# Nanobody substitutions against a polyketide cyclase

The target is a polyketide cyclase from Alphaproteobacteria, possibly one domain of a larger protein. Its binding site spans helices, strands and loops, and mixes charged side chains with aromatic and aliphatic ones. All structures and binding outcomes here are computer predictions, not measurements.

Target sequence: MTIKLPKAIEAYFEADRTGSPDAIAATFTENGAVKDKGKTHKGREAIHAWMADEAQQYSYTVEPFLITTENGKTQVTAHAAGDFPGSPIDLRFFFVLASDKVADWRSPYDTVS

Starting nanobody: EVQLVESGGGLVQPGGSLRLSCVGSGRFDRVNAVGWYRQAPGQEPEFLARITSSGRTNYADSVKGRFTISRDLAKSTVYLQMDYLKPEDTAVYYCNAEVNRFQPDAWGQGTQVTVSS

A model of the two together, with the target as the first chain:
């Protein structure tokens, strides 16, 4: 399934595919934030550190197949598959964009009970 | 599936020390972080300490300087060294694993620590 993504979100998924913490951090605004598992990682240095702990442990693909935008907030649903526990799964990612960058990114498990 | 088993709890006098162990199984070597929480009866769980896969550590202000988190990768074990224990440290202590961004956290069943004369 091919979907059109805003440039900032497309850049995020391209960077995520490389697994590069530097590339992922660069897709955010200077003061952008990642919200994951009840924790906030604000600024590119913090985002770099967050991704360095994540991406290097698993090999996976993430393929967006649905996008919904409401009130300036964008939800993207993607199929994730790889060597992580519980693979494969469909995940919802939440974005707030500023110009051509991601201002806020919330993981599917930010509010894990 | 990641499973966690805590041990090392018990009764200790004020000012004493304990070392808690969290032994992991499954893909424990591939989790993003392992940490410790505690919960006293009638209270919300309190974050204490975590160590990430890269070895970075974080501590709650309430325990900084008294508690130390460390790991032994060969034994699939994370430790919480607790020094200068106070009656206020009495609680059930839980090991927590942040498995990855695609999974909910894993939790152990807890170990009781009682600090009393």
């Amino acid at each position: 399934m091919t979907i059109k993504l805003p440039k900032a979100i497309e850049a995020y998924f391209e960077a995520d595919r490389t697994g590069s913490p530097d590339a992922i951090a660069a897709t955010f605004t200077e003061n952008g934030a990642v919200k994951d598992k009840g924790k906030t990682h604000k600024g590119r240095e913090a985002i770099h550190a967050w991704m360095a702990d994540e991406a290097q442990q698993y090999s996976y693909t993430v393929e967006p197949f649905l996008i919904t935008t409401e009130n300036g907030k964008t939800q993207v649903t993607a199929h994730a598959a790889g060597d992580f526990p519980g693979s494969p799964i469909d995940l919802r990612f939440f974005f707030v964009l500023a110009s051509d960058k991601v201002a806020d990114w919330r993981s599917p498990y930010d509010t894990v009970s | 599936e990641v499973q966690l088993v805590e041990s090392g709890g018990g009764l200790v006098q004020p000012g004493g020390s304990l070392r808690l162990s969290c032994v992991g199984s499954g893909r424990f070597d591939r989790v993003n972080a392992v940490g410790w929480y505690r919960q006293a009866p009638g209270q919300e769980p309190e974050f204490l300490a975590r160590i990430t896969s890269s070895g970075r550590t974080n501590y709650a202000d309430s325990v900084k300087g008294r508690f130390t988190i460390s790991r032994d990768l060969a034994k699939s074990t994370v430790y919480l060294q607790m020094d200068y224990l106070k009656p206020e440290d009495t609680a059930v202590y839980y090991c927590n694993a942040e498995v990855n961004r695609f999974q909910p956290d894993a939790w152990g069943q807890g170990t009781q620590v009682t600090v009393s004369s």

Numbering is sequential along each chain and follows no antibody scheme. Every substitution is in the nanobody, and each candidate is compared with the parent sequence, the best design up to that point.

## Glycine in place of Arg56

Arg56, in CDR2, forms a salt bridge with the target's Asp53. Replacing it with glycine is computed to be unfavorable, so the parent sequence stays. The candidate cannot be placed on the target with confidence. The lost charge pair and a more flexible loop are both plausible causes.

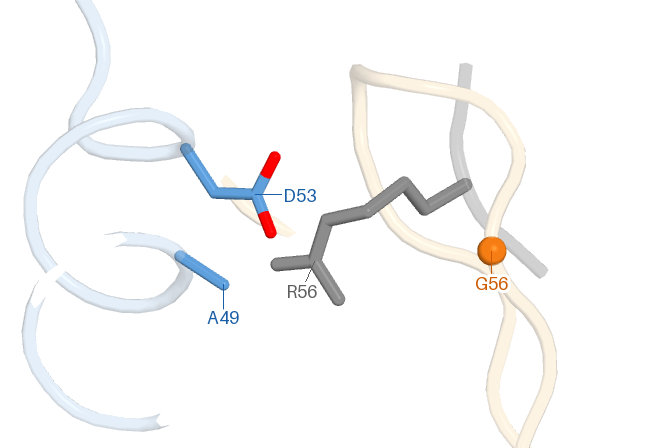
Glycine in place of Arg56 near target Ala49 and Asp53, with the old side chain gray, the new residue orange and target residues blue. The close-ups each come from a single predicted structure, whose polar contacts are dashed; only those that persist from model to model count as bonds in the text.

## Leucine in place of Ser54, serine in place of Gln103

Ser54 in CDR2 hydrogen bonds to target Asp53, while Gln103 in CDR3 rests against target Pro85 and bonds through its backbone to target Lys37. This candidate is a better predicted binder, and both substitutions carry forward.

Leu54 lies against the target's Ala52, Asp53 and Gln56, with a backbone bond to Asp53. Ser103 keeps the Lys37 bond and adds one to the backbone of Pro85. Either the added packing or the new bond could account for the gain.

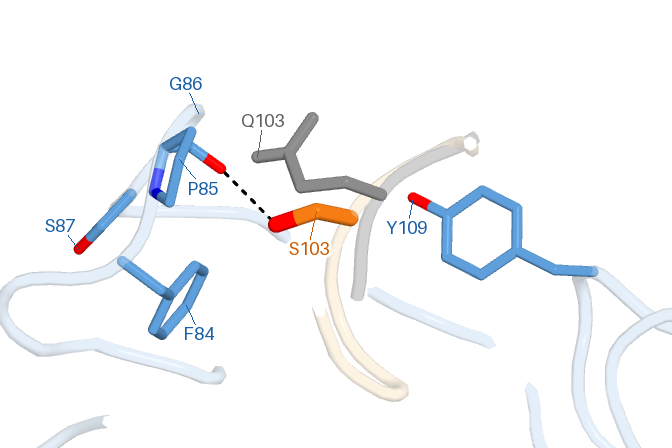
Serine in place of Gln103, with target Phe84, Pro85, Gly86, Ser87 and Tyr109.

## Tryptophan in place of Arg50

Arg50 in CDR2 touches target Lys39, bringing two positive charges together. Tryptophan here is expected to reduce affinity and is not kept.

The ring contacts the target's Lys39 and His41, but binder Phe47 loses its hold on Lys39, and binder Glu98 now sits near the like charge of target Asp36. These shifts may outweigh any relief from repulsion.

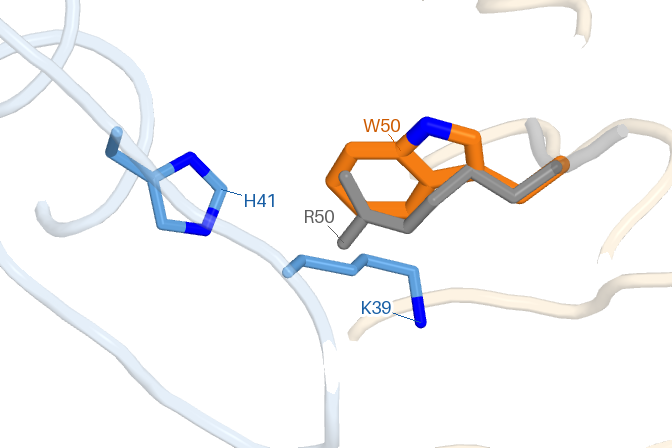
Tryptophan in place of Arg50, with target Lys39 and His41.

## Arginine in place of Ser53, tyrosine in place of Asp105

Ser53 in CDR2 hydrogen bonds to the target's Asp53 and Gln57, and Asp105 in CDR3 forms a salt bridge with target Lys37. The pair is computed to be favorable and enters the parent sequence.

Arg53 bonds to the backbone of target Ala52 and Asp53 and touches Ala55. Tyr105 packs against target Lys37 and Val112, bonding to Lys39 and the Lys37 backbone. The longer reach of these side chains may more than repay the lost salt bridge, though their shares cannot be separated.

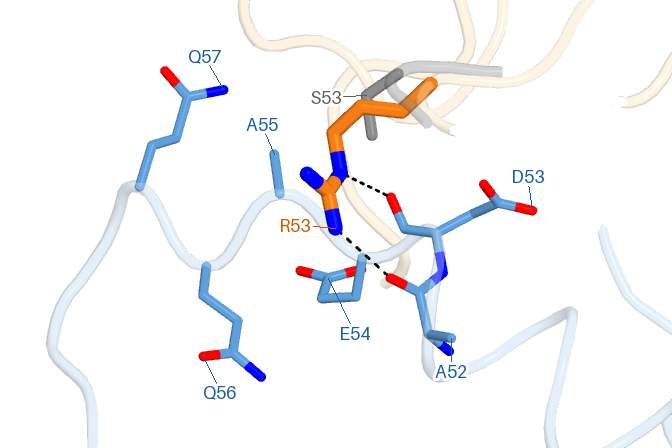
Arginine in place of Ser53, with the target stretch from Ala52 to Gln57.

## Leucine in place of Pro104, glutamate in place of Tyr105

In CDR3, Pro104 rests on target Tyr109, and Tyr105 engages target Lys37, Lys39 and Val112. The candidate is a far poorer predicted binder and is dropped.

No reliable binding mode emerges, although glutamate might seem suited to the lysines. Losing proline's rigidity, tyrosine's packing or both may unsettle the loop.

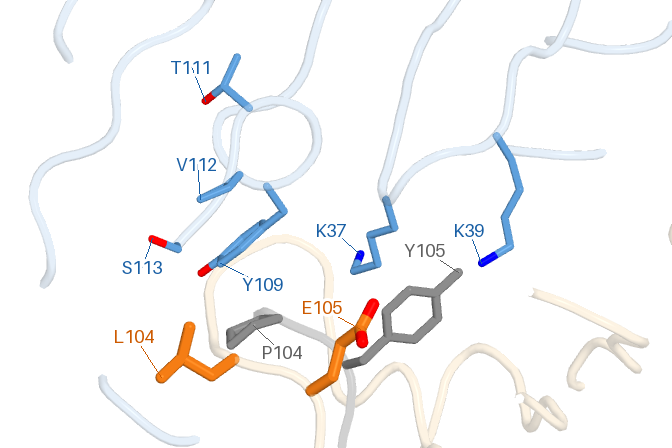
Leucine in place of Pro104 and glutamate in place of Tyr105, with target Lys37, Lys39, Tyr109 and Val112.

## Lysine in place of Arg56, glycine in place of Phe102

Arg56 touches target Ala49 and pairs with Asp53. Phe102, in CDR3, sits among the target's Tyr60, Val62, Leu91 and Phe93. Together these substitutions are expected to reduce affinity sharply, and neither is kept.

The model finds no convincing placement. Lysine preserves the charge whereas glycine empties a hydrophobic pocket, making position 102 the likelier, but unproven, cause.

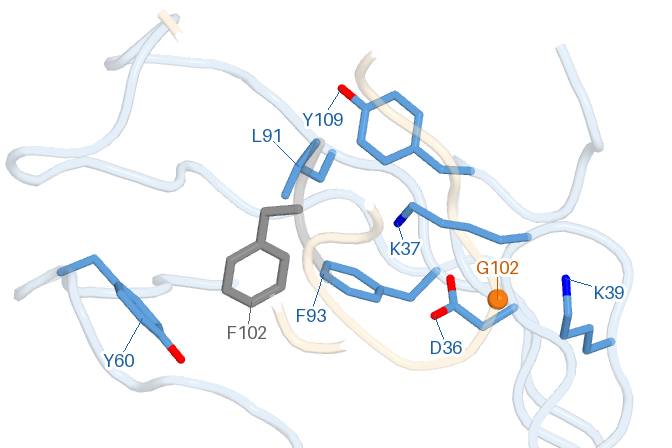
Glycine in place of Phe102, laid onto the earlier design's pose, with target Tyr60, Leu91, Phe93 and Tyr109.

## Arginine in place of Asn32, tryptophan in place of Arg101

Asn32 in CDR1 contacts target Asp53, Glu54 and Ala55. Arg101 in CDR3 forms salt bridges with target Asp16 and Glu54, bonds to Tyr60 and lies against Trp50 and Met51. The combination is computed to be strongly unfavorable, leaving the parent sequence unchanged.

Arg32 pairs with the target's Asp36 and Glu54. Trp101 packs against target Trp50, Trp105 and Pro108, but makes none of the arginine's polar contacts, which may be costly.

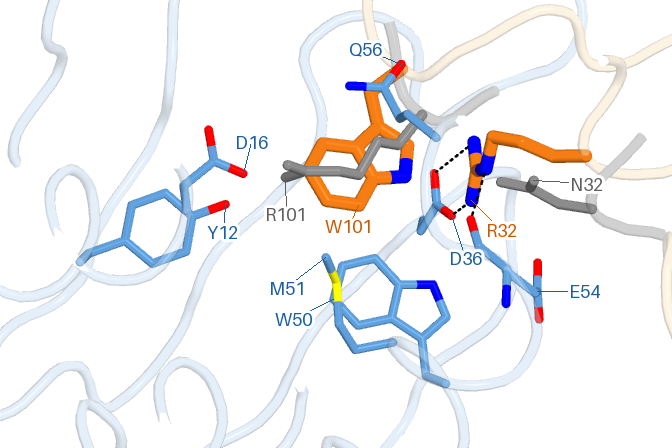
Arginine in place of Asn32 and tryptophan in place of Arg101, with target Tyr12, Asp16, Asp36, Trp50 and Glu54.

## Arginine in place of Asn32

Here only Asn32 changes, a residue that touches target Asp53 and bonds to Glu54 and the Ala55 backbone. The substitution is expected to enhance affinity and carries forward.

Arg32 bridges the target's Asp36 and Glu54, apparently outweighing the nearby positive charge of Lys37. Binder Arg27 also gains bonds to target Asp83. The comparison points to Trp101 as the source of the previous candidate's loss.

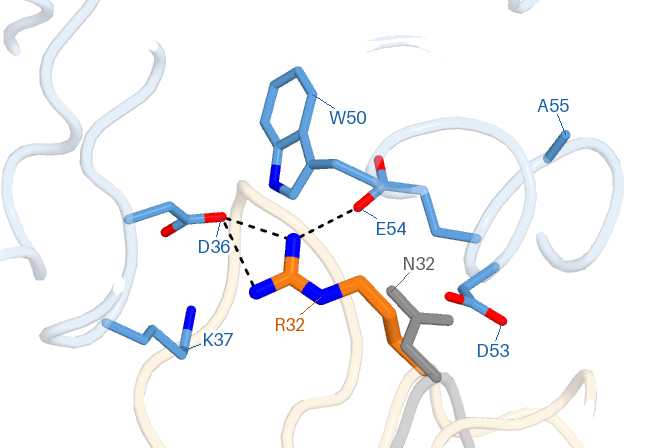
Arginine in place of Asn32, with target Asp36, Lys37, Asp53 and Glu54.

## Lysine in place of Arg53, asparagine in place of Tyr105

Arg53 bonds to the backbone of target Ala52 and Asp53 and touches Gln57, while Tyr105 engages target Lys37 and Lys39. Predicted binding is essentially unchanged, and the parent sequence stands.

Lys53 packs against the target's Asp53 and Gln57, and Asn105 hydrogen bonds to its Lys37. The arginine's backbone bonds and the tyrosine ring therefore seem dispensable, at least with these replacements.

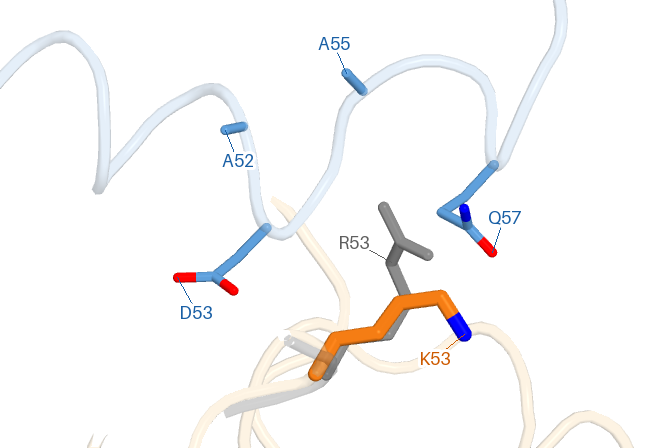
Lysine in place of Arg53, with target Ala52, Asp53, Ala55 and Gln57.

## Aspartate in place of Phe102

Phe102 is surrounded by the target's Tyr60, Val62, Ala80, Phe84, Leu91 and Phe93, and its backbone bonds to Tyr109. Aspartate makes a much poorer predicted binder and is discarded.

The complex cannot be modelled with confidence. As with glycine, the pocket loses its ring, and burying a charge there probably adds a further penalty.

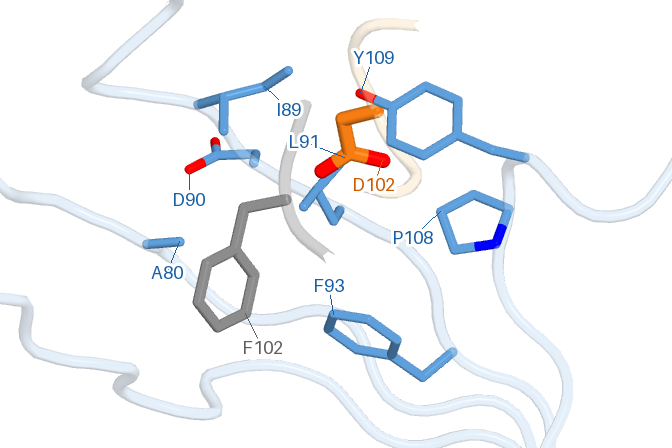
Aspartate in place of Phe102, laid onto the earlier design's pose, with target Ala80, Ile89, Leu91, Phe93 and Tyr109.

## Aspartate in place of Asn58

Asn58 in CDR2 has no consistent contact with the target. The substitution is computed to be neutral and is not adopted.

Asp58 only grazes target Lys39, while binder Glu98 loses its salt bridge to that lysine. The position is probably too peripheral to contribute much.

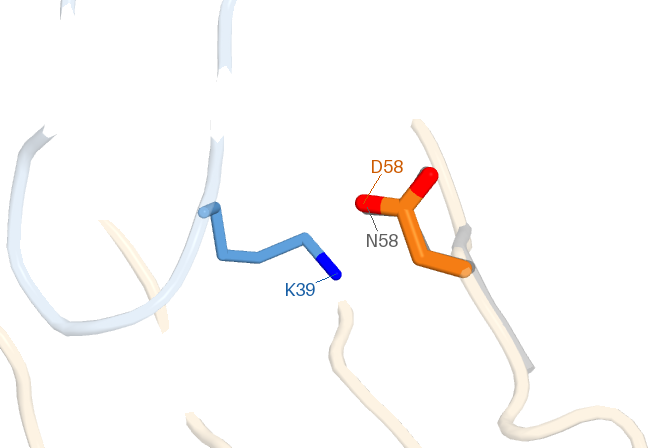
Aspartate in place of Asn58, with target Lys39.

## Leucine in place of Val99

Val99 in CDR3 lies against target Tyr58 and Pro85. With leucine, expected affinity stays about level, so valine remains.

Leu99 keeps the contact with Pro85 but not with Tyr58, suggesting that this spot tolerates extra bulk without rewarding it.

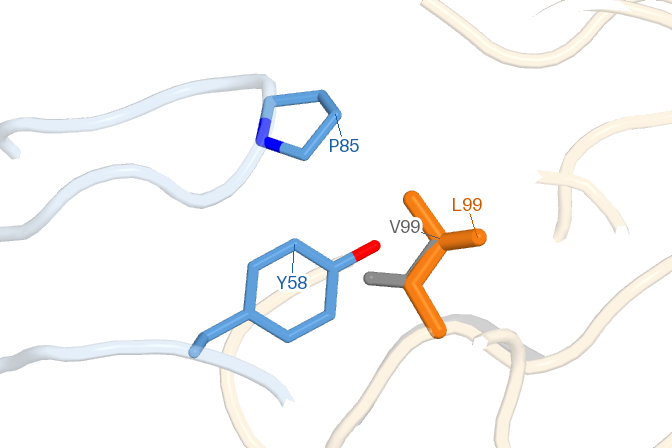
Leucine in place of Val99, with target Tyr58 and Pro85.

## Phenylalanine in place of Arg30, serine in place of Thr52

Arg30 in CDR1 touches target Gln57 and Tyr58 and bonds to the Gln57 backbone. Thr52 in CDR2 touches and hydrogen bonds to target Asp53. The candidate is a comparable predicted binder, and the parent sequence is retained.

Ser52 preserves the threonine's contacts. Phe30 still rests on target Gln57, and binder Arg27 takes up the packing against Tyr58, which may compensate.

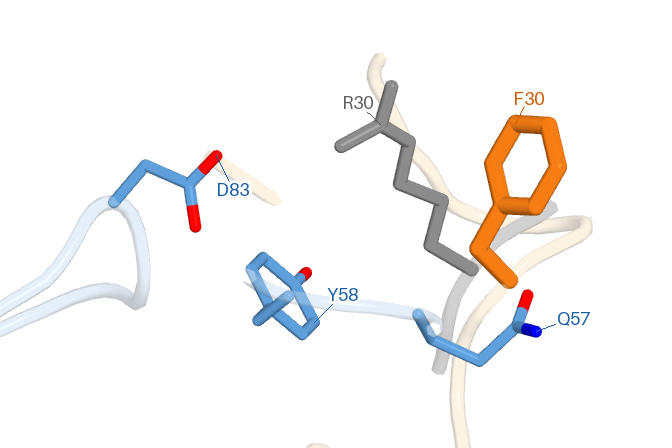
Phenylalanine in place of Arg30, with target Gln57, Tyr58 and Asp83.

## Asparagine in place of Arg32, serine in place of Arg56

Arg32 pairs with target Asp36 and Glu54, and Arg56 pairs with target Asp53 and bonds to the Ala49 backbone. A large drop in affinity is expected, and neither substitution is kept.

Asn32 regains its earlier contacts, but Ser56 makes no lasting one. Both positions lose their salt bridges, consistent with the single substitutions that favored arginine at each.

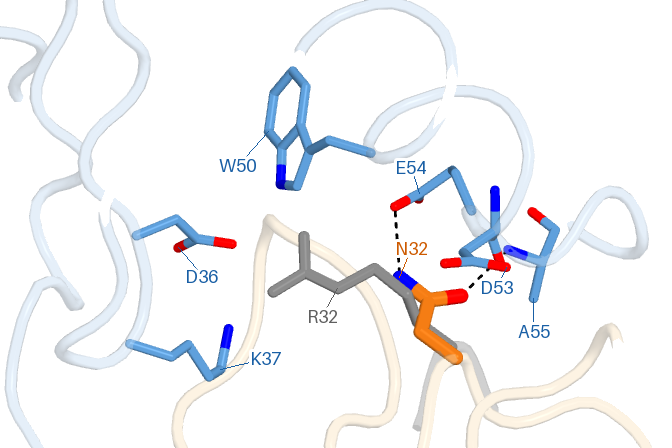
Asparagine in place of Arg32, with target Asp36, Lys37, Asp53, Glu54 and Ala55.

## Phenylalanine in place of Asn100

Asn100 in CDR3 touches target Glu54 and bonds through its backbone to target Lys37. Phenylalanine is computed to be highly unfavorable, so asparagine stays.

The ring reaches the target's Glu54, Tyr58, Tyr60 and Phe84, but the Lys37 bond disappears, as do the bonds from binder Arg27 and Arg30 to target Asp83 and Gln57. Its bulk may push the nanobody out of register.

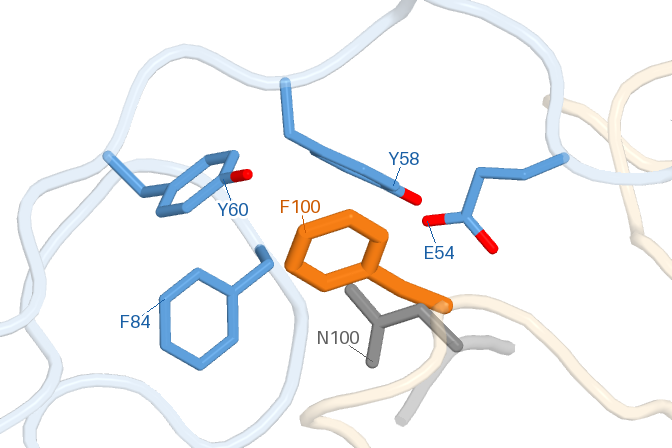
Phenylalanine in place of Asn100, with target Glu54, Tyr58, Tyr60 and Phe84.

## Asparagine in place of Arg32, serine in place of Arg53

Arg32 bridges target Asp36 and Glu54, while Arg53 bonds to the backbone of target Ala52 and Asp53 and touches Gln57. Restoring both starting residues gives a markedly poorer predicted binder, which is set aside.

Asn32 merely touches target Glu54, and Ser53 keeps only a bond to the Asp53 backbone. Removing two positive charges from beside an acidic surface is a likely reason.

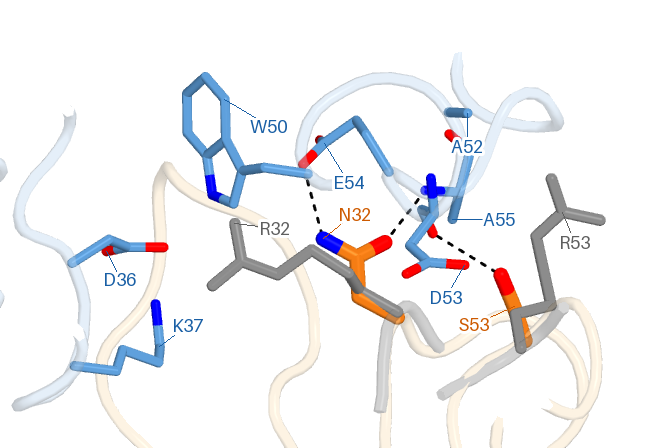
Asparagine in place of Arg32 and serine in place of Arg53, with target Asp36, Ala52, Asp53 and Glu54.

## The final design and what the target favors

The best design is the candidate that adds Arg32 alone to the inherited Arg53, Leu54, Ser103 and Tyr105. It is a far better predicted binder than the starting nanobody, with a confidently modelled interface.

Final nanobody: EVQLVESGGGLVQPGGSLRLSCVGSGRFDRVRAVGWYRQAPGQEPEFLARITRLGRTNYADSVKGRFTISRDLAKSTVYLQMDYLKPEDTAVYYCNAEVNRFSPYAWGQGTQVTVSS

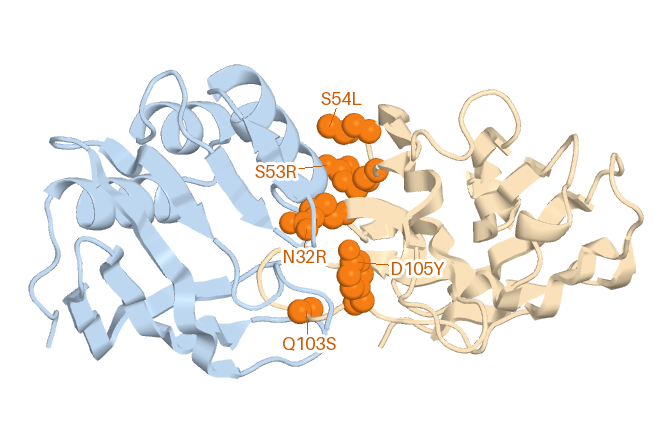
The whole final complex, with the target pale blue, the binder pale orange and side chains that differ from the start as orange spheres.

The predictions favor a hydrophobic anchor flanked by positive charge. Binder Phe102 fills the pocket around target Tyr60, Val62, Leu91 and Phe93. Binder Arg101 pairs with target Asp16 and Glu54, Arg32 with Asp36 and Glu54, and Arg56 with Asp53. A long basic side chain at binder position 53 appears to suit the same surface. Leu54 and Ser103 are favorable as a pair, while binder positions 30, 52, 58, 99 and 105 tolerate some variation.

The predictions argue against emptying or charging the pocket, removing the salt-bridging arginines, and combining Leu104 with Glu105 in the binder. They also disfavor the bulky aromatics tried at binder positions 50, 100 and 101, where new packing comes at the expense of existing contacts.